A serine at the start of a helix is the landmark of this site, with small and hydrophobic residues lining the surface beside it. It belongs to our target, an anti-sigma factor antagonist from Bacillota, and our binder is a 66-residue helical minibinder. All structures, and all judgments of whether binding rises, falls or holds, are computed rather than measured.

Target: MENKIRISTFDNGLIIKISGELDSYKTLAYKTKIRKEMERSQPLYLIFDFKNLQFLDSAGIGLVLGRYNEVKNYGGEVGVIGLSSYAEKIVKISGLSSVIGIYKSLAQFKKEVEVKNG

Starting binder: SSNEAYEEVAEALMAEIEKYPDEFAEIAKKHGMTLEEFYEGLKNGEESEELFAVFQEFLLLALKKQ

Here is the predicted structure of the unmutated complex.
Amino acid sequence: MENKIRISTFDNGLIIKISGELDSYKTLAYKTKIRKEMERSQPLYLIFDFKNLQFLDSAGIGLVLGRYNEVKNYGGEVGVIGLSSYAEKIVKISGLSSVIGIYKSLAQFKKEVEVKNG
Amino acid sequence: SSNEAYEEVAEALMAEIEKYPDEFAEIAKKHGMTLEEFYEGLKNGEESEELFAVFQEFLLLALKKQ
Repeated sequence: MENKIRISTFDNGLIIKISGELDSYKTLAYKTKIRKEMERSQPLYLIFDFKNLQFLDSAGIGLVLGRYNEVKNYGGEVGVIGLSSYAEKIVKISGLSSVIGIYKSLAQFKKEVEVKNG
Repeated sequence: SSNEAYEEVAEALMAEIEKYPDEFAEIAKKHGMTLEEFYEGLKNGEESEELFAVFQEFLLLALKKQ
């Protein structure tokens, strides 16, 4: 599977889809790209789509955590979708699940989060 | 300016570390840092290669202990 990042928009949010494997070089490049889009749009919702991520490690955890910390500065929220059962264990044991929501899909996120805020 | 998310994650991970402090300390030492240095780095949002390497080994050890 090709290593890539795709950032797309929806109403009040960004969806960040990461495919393949993360390493420290790619994580740094992806951070820069994500931050640029966040500065431009200041999304209320930031969704990481990990459906096609082959392996979630500490670098991936750090990538999400850093963007959550930035989004929180203006009252936004972060969610993660598409986690495998193994990746979900990693997210929980890292402590990341204490600050972000885990959802099965974007549709579930919208139903639970946008309705709650609407 | 605020590191609340980093602090919350670092505190959650520290709770796991305190269950097996000698094993986690040995991992940190292998990478040239103490547990305190790792905790402070994570809490402050440090993005060093060594911090992430220690963090990765901590995650794998914590998962193994479940």

Binder helix 1 lies against target L65, Y68, N69 and V99. Helix 4 covers that serine, S58, and runs on toward target I93 and Y86, while binder E47, in a loop, forms a salt bridge with target K31. Each mutant is made from the current lead, initially this design.

A5→G/A12→L/F52→M is likely on par with the current lead. Glycine trades packing on target Y68 for a backbone hydrogen bond to N69, leucine reaches target G95, and methionine keeps target S58 but loses G62. Gains and losses may cancel, and the swaps are not kept.

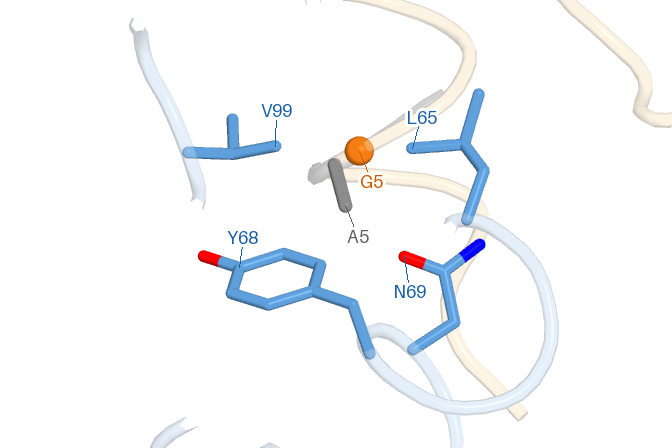
A5→G beside target L65, Y68, N69 and V99, with the old side chain gray, the new one orange and target residues blue. These views use one predicted model apiece and draw its polar contacts as dashes; only those that persist from model to model count as bonds in the text.

The predicted verdict on A12→G/L13→A/F55→I is much worse binding. Positions 12 and 13 lose their faint contacts, isoleucine retains target S58 but gives up I61 and S94, and binder F52 loses packing too. Three smaller side chains probably leave the interface underfilled, though no single swap can be blamed.

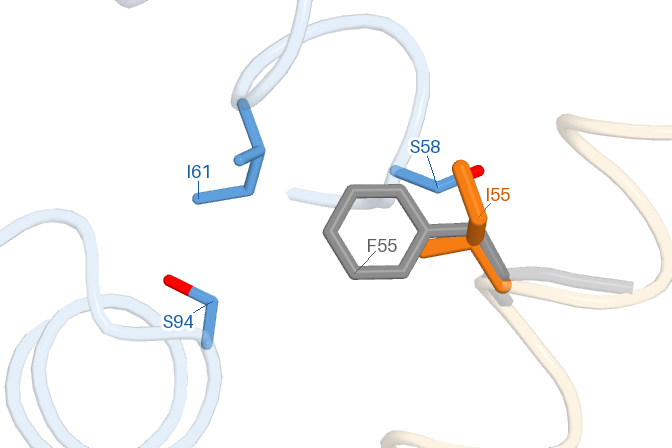
F55→I with target S58, I61 and S94.

If A5→D is tested, it should come out far behind the current lead. Alanine rests against target Y68, whereas aspartate yields no reliable model of the complex. Burying a charge beside that ring is a plausible cost.

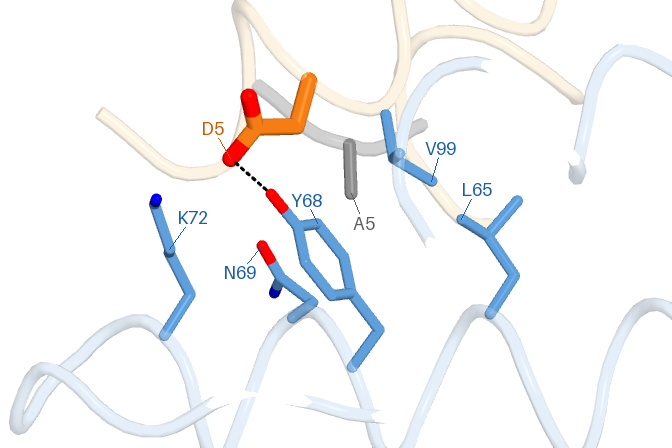
A5→D near target L65, Y68, N69 and V99.

Following A5→M, the binder is expected to hold the target far less tightly. Again the Y68 contact gives way to an uncertain placement on the target. Methionine is uncharged, so the two results together suggest that this position has little room.

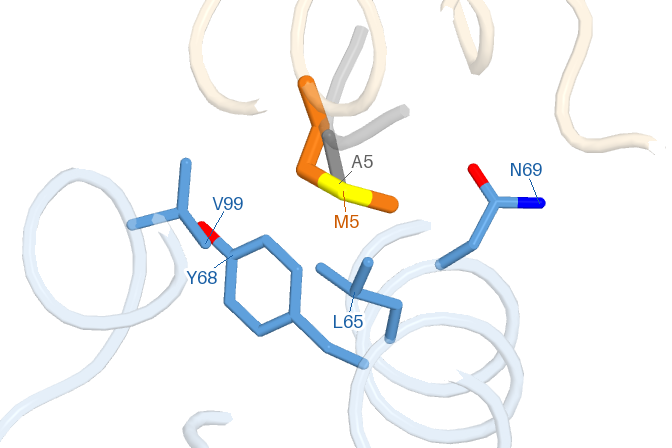
A5→M near target L65, Y68, N69 and V99.

L59→M likely makes a poorer binder. Methionine keeps leucine's contacts with target S58, I93 and S94 and adds I61 and I90, but binder F52 comes off target G62. Touching more need not mean fitting better: the flexible chain may cost more to order, or disturb nearby packing.

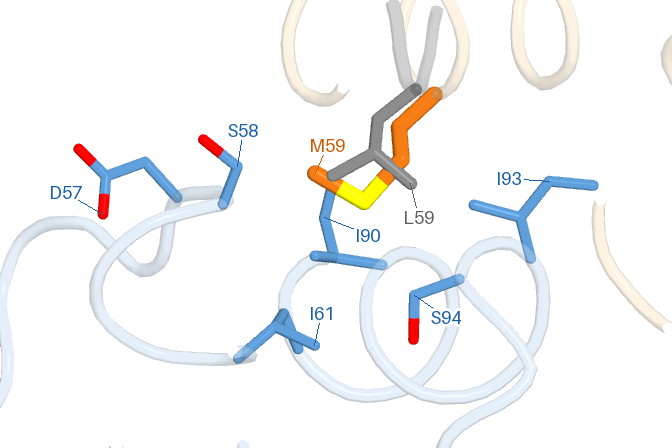
L59→M among target S58, I61, I90, I93 and S94.

For F55→W, the computed verdict is improved binding. Tryptophan stays on target S58 and I61 and exchanges S94 for G62. Glycine leaves open space on a helix surface, which the broader ring plausibly fills. Elsewhere, binder E8 gains a hydrogen bond to target S98, binder F52 shifts from target G62 to A59, binder L63 gains target I90, and binder L59 loses target I93. This mutant becomes the current lead.

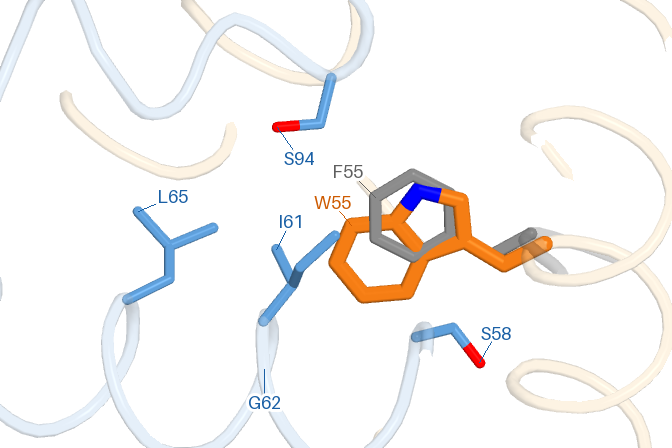
F55→W with target S58, I61, G62, L65 and S94.

A12→V should come out level with the new lead. Alanine only grazes target S94 and G95, and valine settles against G95, apparently to little benefit. Alanine stays.

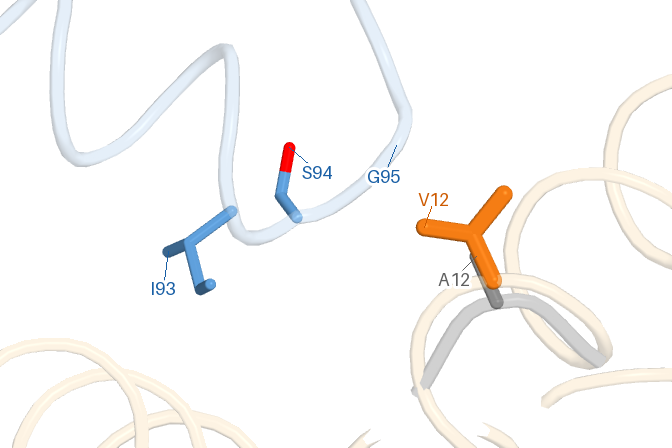
A12→V beside target I93, S94 and G95.

After S2→D/E8→M/L60→F, binding is predicted to be about as tight as before. Position 2 keeps its hydrogen bond to target N69, made through the backbone. Methionine holds target V99 but loses the S98 bond, and phenylalanine finds the target's own F55. None is carried forward.

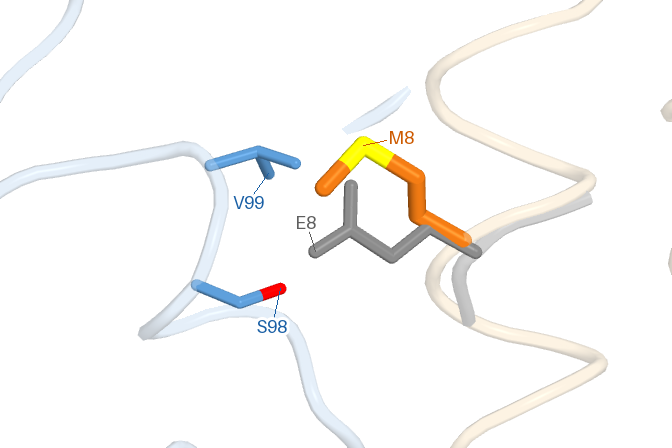
E8→M with target S98 and V99.

Y6→K is likely a far poorer binder than the current lead. Tyrosine lies against target L65 and N69 and donates a hydrogen bond to the G66 backbone, while lysine retains only N69. Uncovering the leucine and bringing in a charge may both contribute.

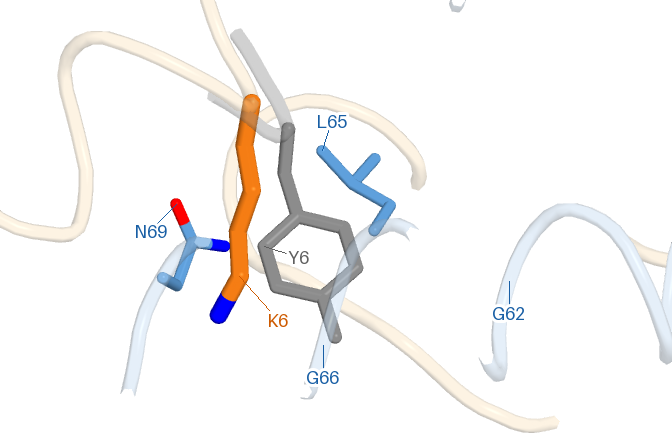
Y6→K with target G62, L65, G66 and N69.

The modelled verdict on L63→W is worse binding. Tryptophan keeps target Y86 and K89 and trades I90 for I93, while binder A62 loses its own contact with that residue. The bulky ring seems to crowd its neighbour.

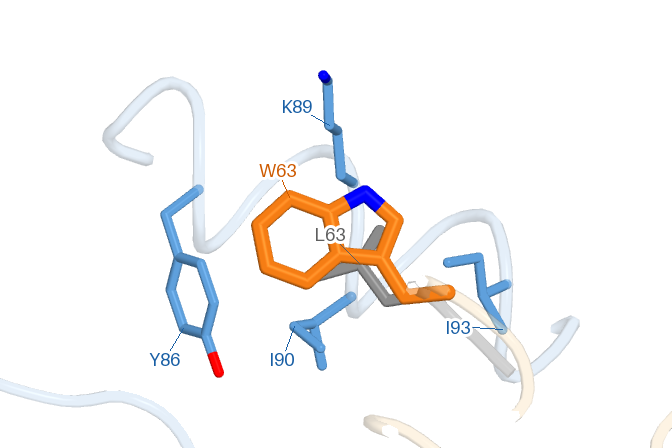
L63→W among target Y86, K89, I90 and I93.

If tested, L13→M should finish ahead of the current lead. Leucine has no lasting target contact, and methionine just brushes target I93 and S94. Binder L63 moves from target I90 to I93, and binder E8 loses its bond to target S98. These small shifts do not clearly explain the gain. The lead now carries M13 alongside W55.

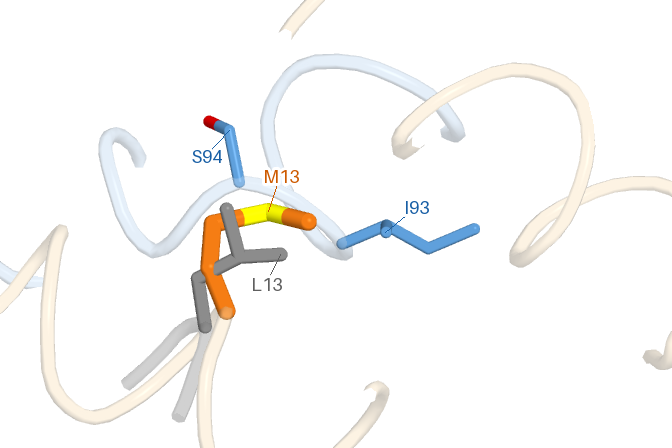
L13→M near target I93 and S94.

With A15→E, the expected affinity is about the same. Neither side chain engages the target steadily, which probably explains why a charge is tolerated. The lead is unchanged.

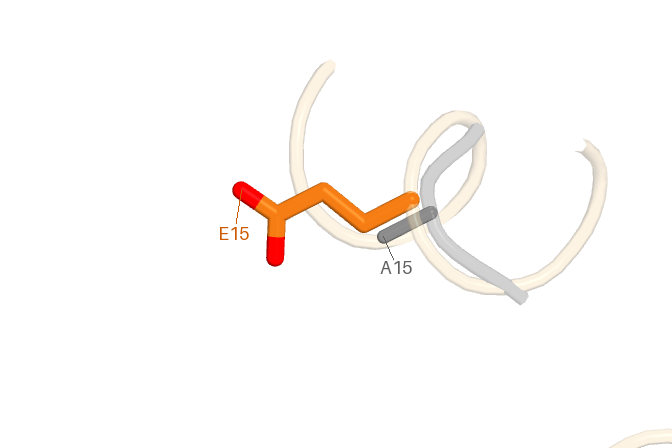
A15→E, with no target residue close enough to draw.

Y6→N/E8→T/Q56→N likely gives a better binder. At position 6, a hydrogen bond to target N69 replaces ring packing on L65 and N69. Threonine keeps target V99 but releases S98. At position 56, the shorter amide leaves target D57, and a backbone hydrogen bond ties the residue to S58. Binder E47 also gains a salt bridge to target R67. Compact polar residues may suit these spots, but the credit belongs to the set, and all three swaps enter the lead.

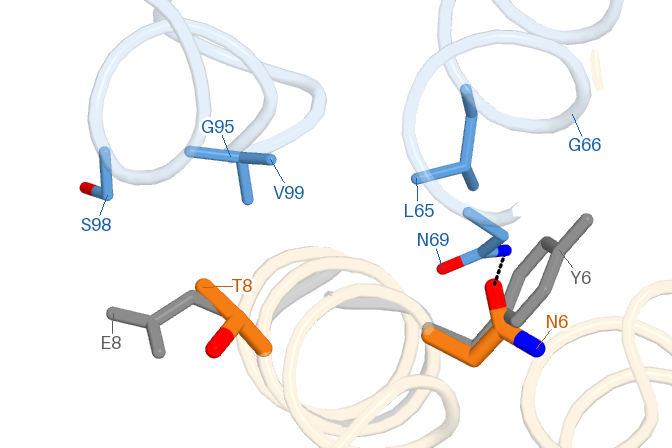
Y6→N/E8→T with target L65, G66, N69, S98 and V99.

For F52→Y, predicted binding holds steady. Both residues cover target A59 and G62 and make the backbone hydrogen bond to S58. The hydroxyl appears to add nothing, and phenylalanine stays.

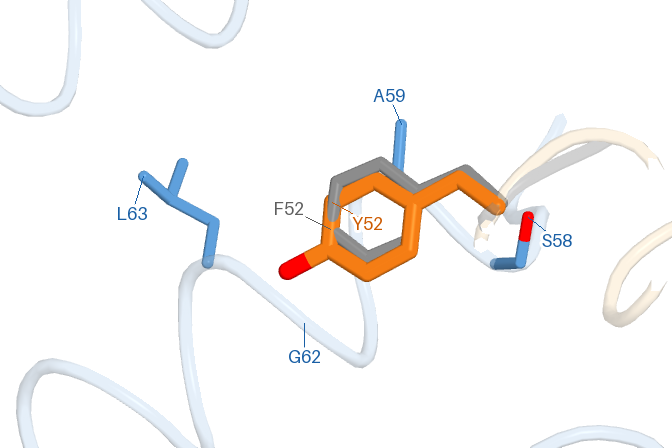
F52→Y with target S58, A59, G62 and L63.

V9→L should finish level with the current lead. Leucine extends valine's contact with target L65 to G95 and L96, but binder E47 loses its bridge to target R67 and binder F52 leaves target A59. The local gain may be offset at a distance, and valine is retained.

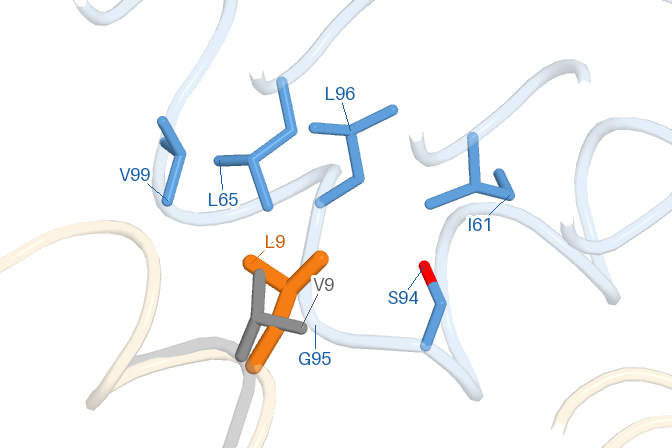
V9→L among target I61, L65, G95, L96 and V99.

Following N6→L/T8→E/W55→F, the binder is predicted to grip far less tightly. Leucine touches target N69, but its side chain cannot hydrogen bond. Glutamate still meets target V99, and phenylalanine still meets target S58 and I61. The lost bond and the smaller ring are both suspects, the latter because tryptophan alone helped earlier.

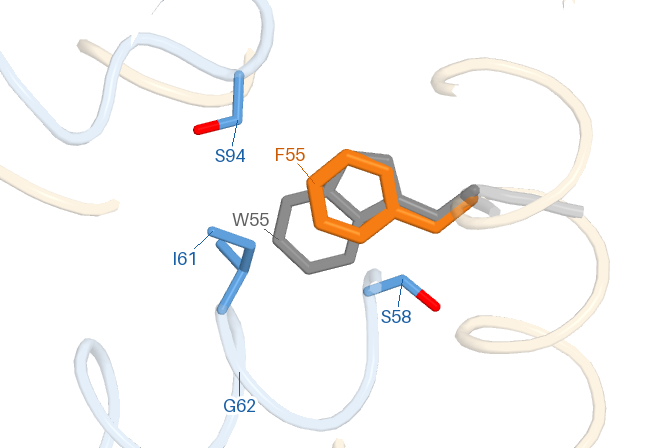
W55→F with target S58, I61, G62 and S94.

L63→F is likely a match for the current lead. Phenylalanine keeps target Y86, K89 and I93 and adds I90. A single ring seems to fit where tryptophan fared worse, but offers no clear advantage, so leucine remains.

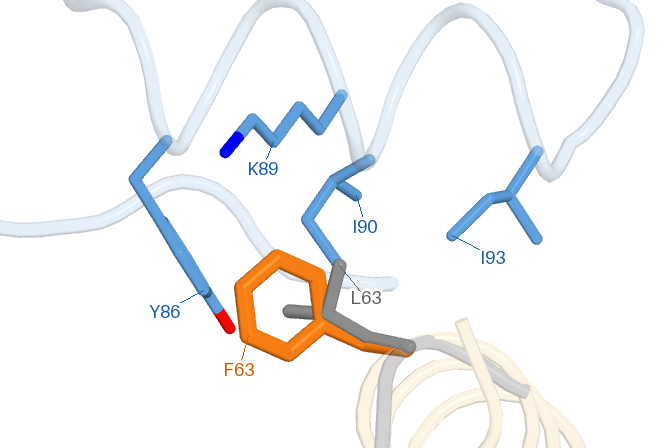
L63→F among target Y86, K89, I90 and I93.

The computed verdict on M13→I/E47→R/Q66→I is much weaker binding. Position 13 loses its light touch on the target, while position 66 still rests on target I93. Arginine forfeits the salt bridges to target K31 and R67 and merely skims G62 and L65, and packing shifts along binder helix 4. Reversing the charge near two basic residues is a likely cause, although this mutant does not isolate it.

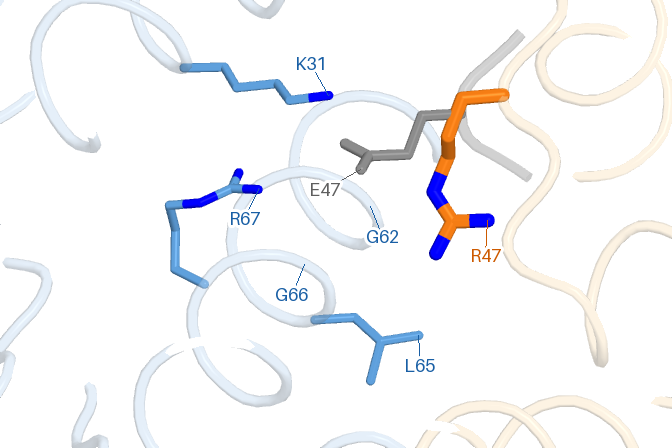
E47→R with target K31, G62, L65, G66 and R67.

The best design overall carries Y6→N/E8→T/L13→M/F55→W/Q56→N. Its interface is modelled with confidence, and it is predicted to bind far better than the start.

Final binder: SSNEANETVAEAMMAEIEKYPDEFAEIAKKHGMTLEEFYEGLKNGEESEELFAVWNEFLLLALKKQ

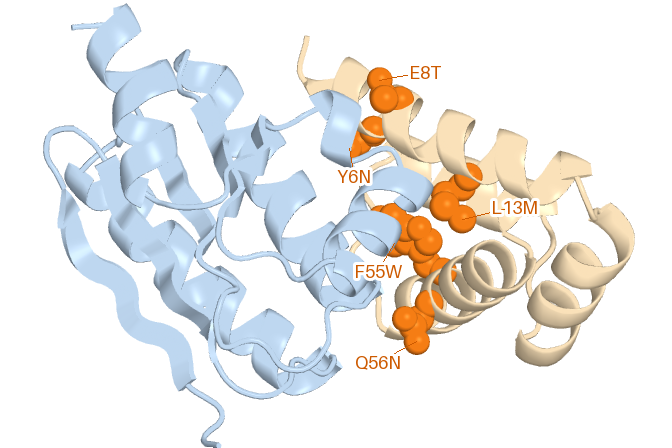
The final complex, with the target pale blue, the binder pale orange and side chains that differ from the start as orange spheres.

Against this target, the predictions favor a largely hydrophobic face on binder helix 4: tryptophan at 55 over target S58 and I61, phenylalanine or tyrosine at 52 over target A59 and G62, leucine at 59, and leucine or phenylalanine at 63 against target Y86, K89 and I93. On helix 1 they favor a small residue at 5 beside target Y68, valine or leucine at 9 on target L65, and methionine at 13. Short polar residues at binder positions 6, 8 and 56 do well as a group, with hydrogen bonds to target N69 and S58, and glutamate at 47 complements target K31 and R67.

The predictions argue against charge or bulk at binder position 5, lysine at 6, methionine at 59 and tryptophan at 63. Combined swaps also caution, less directly, against a non-aromatic residue at 55 or a positive charge at 47.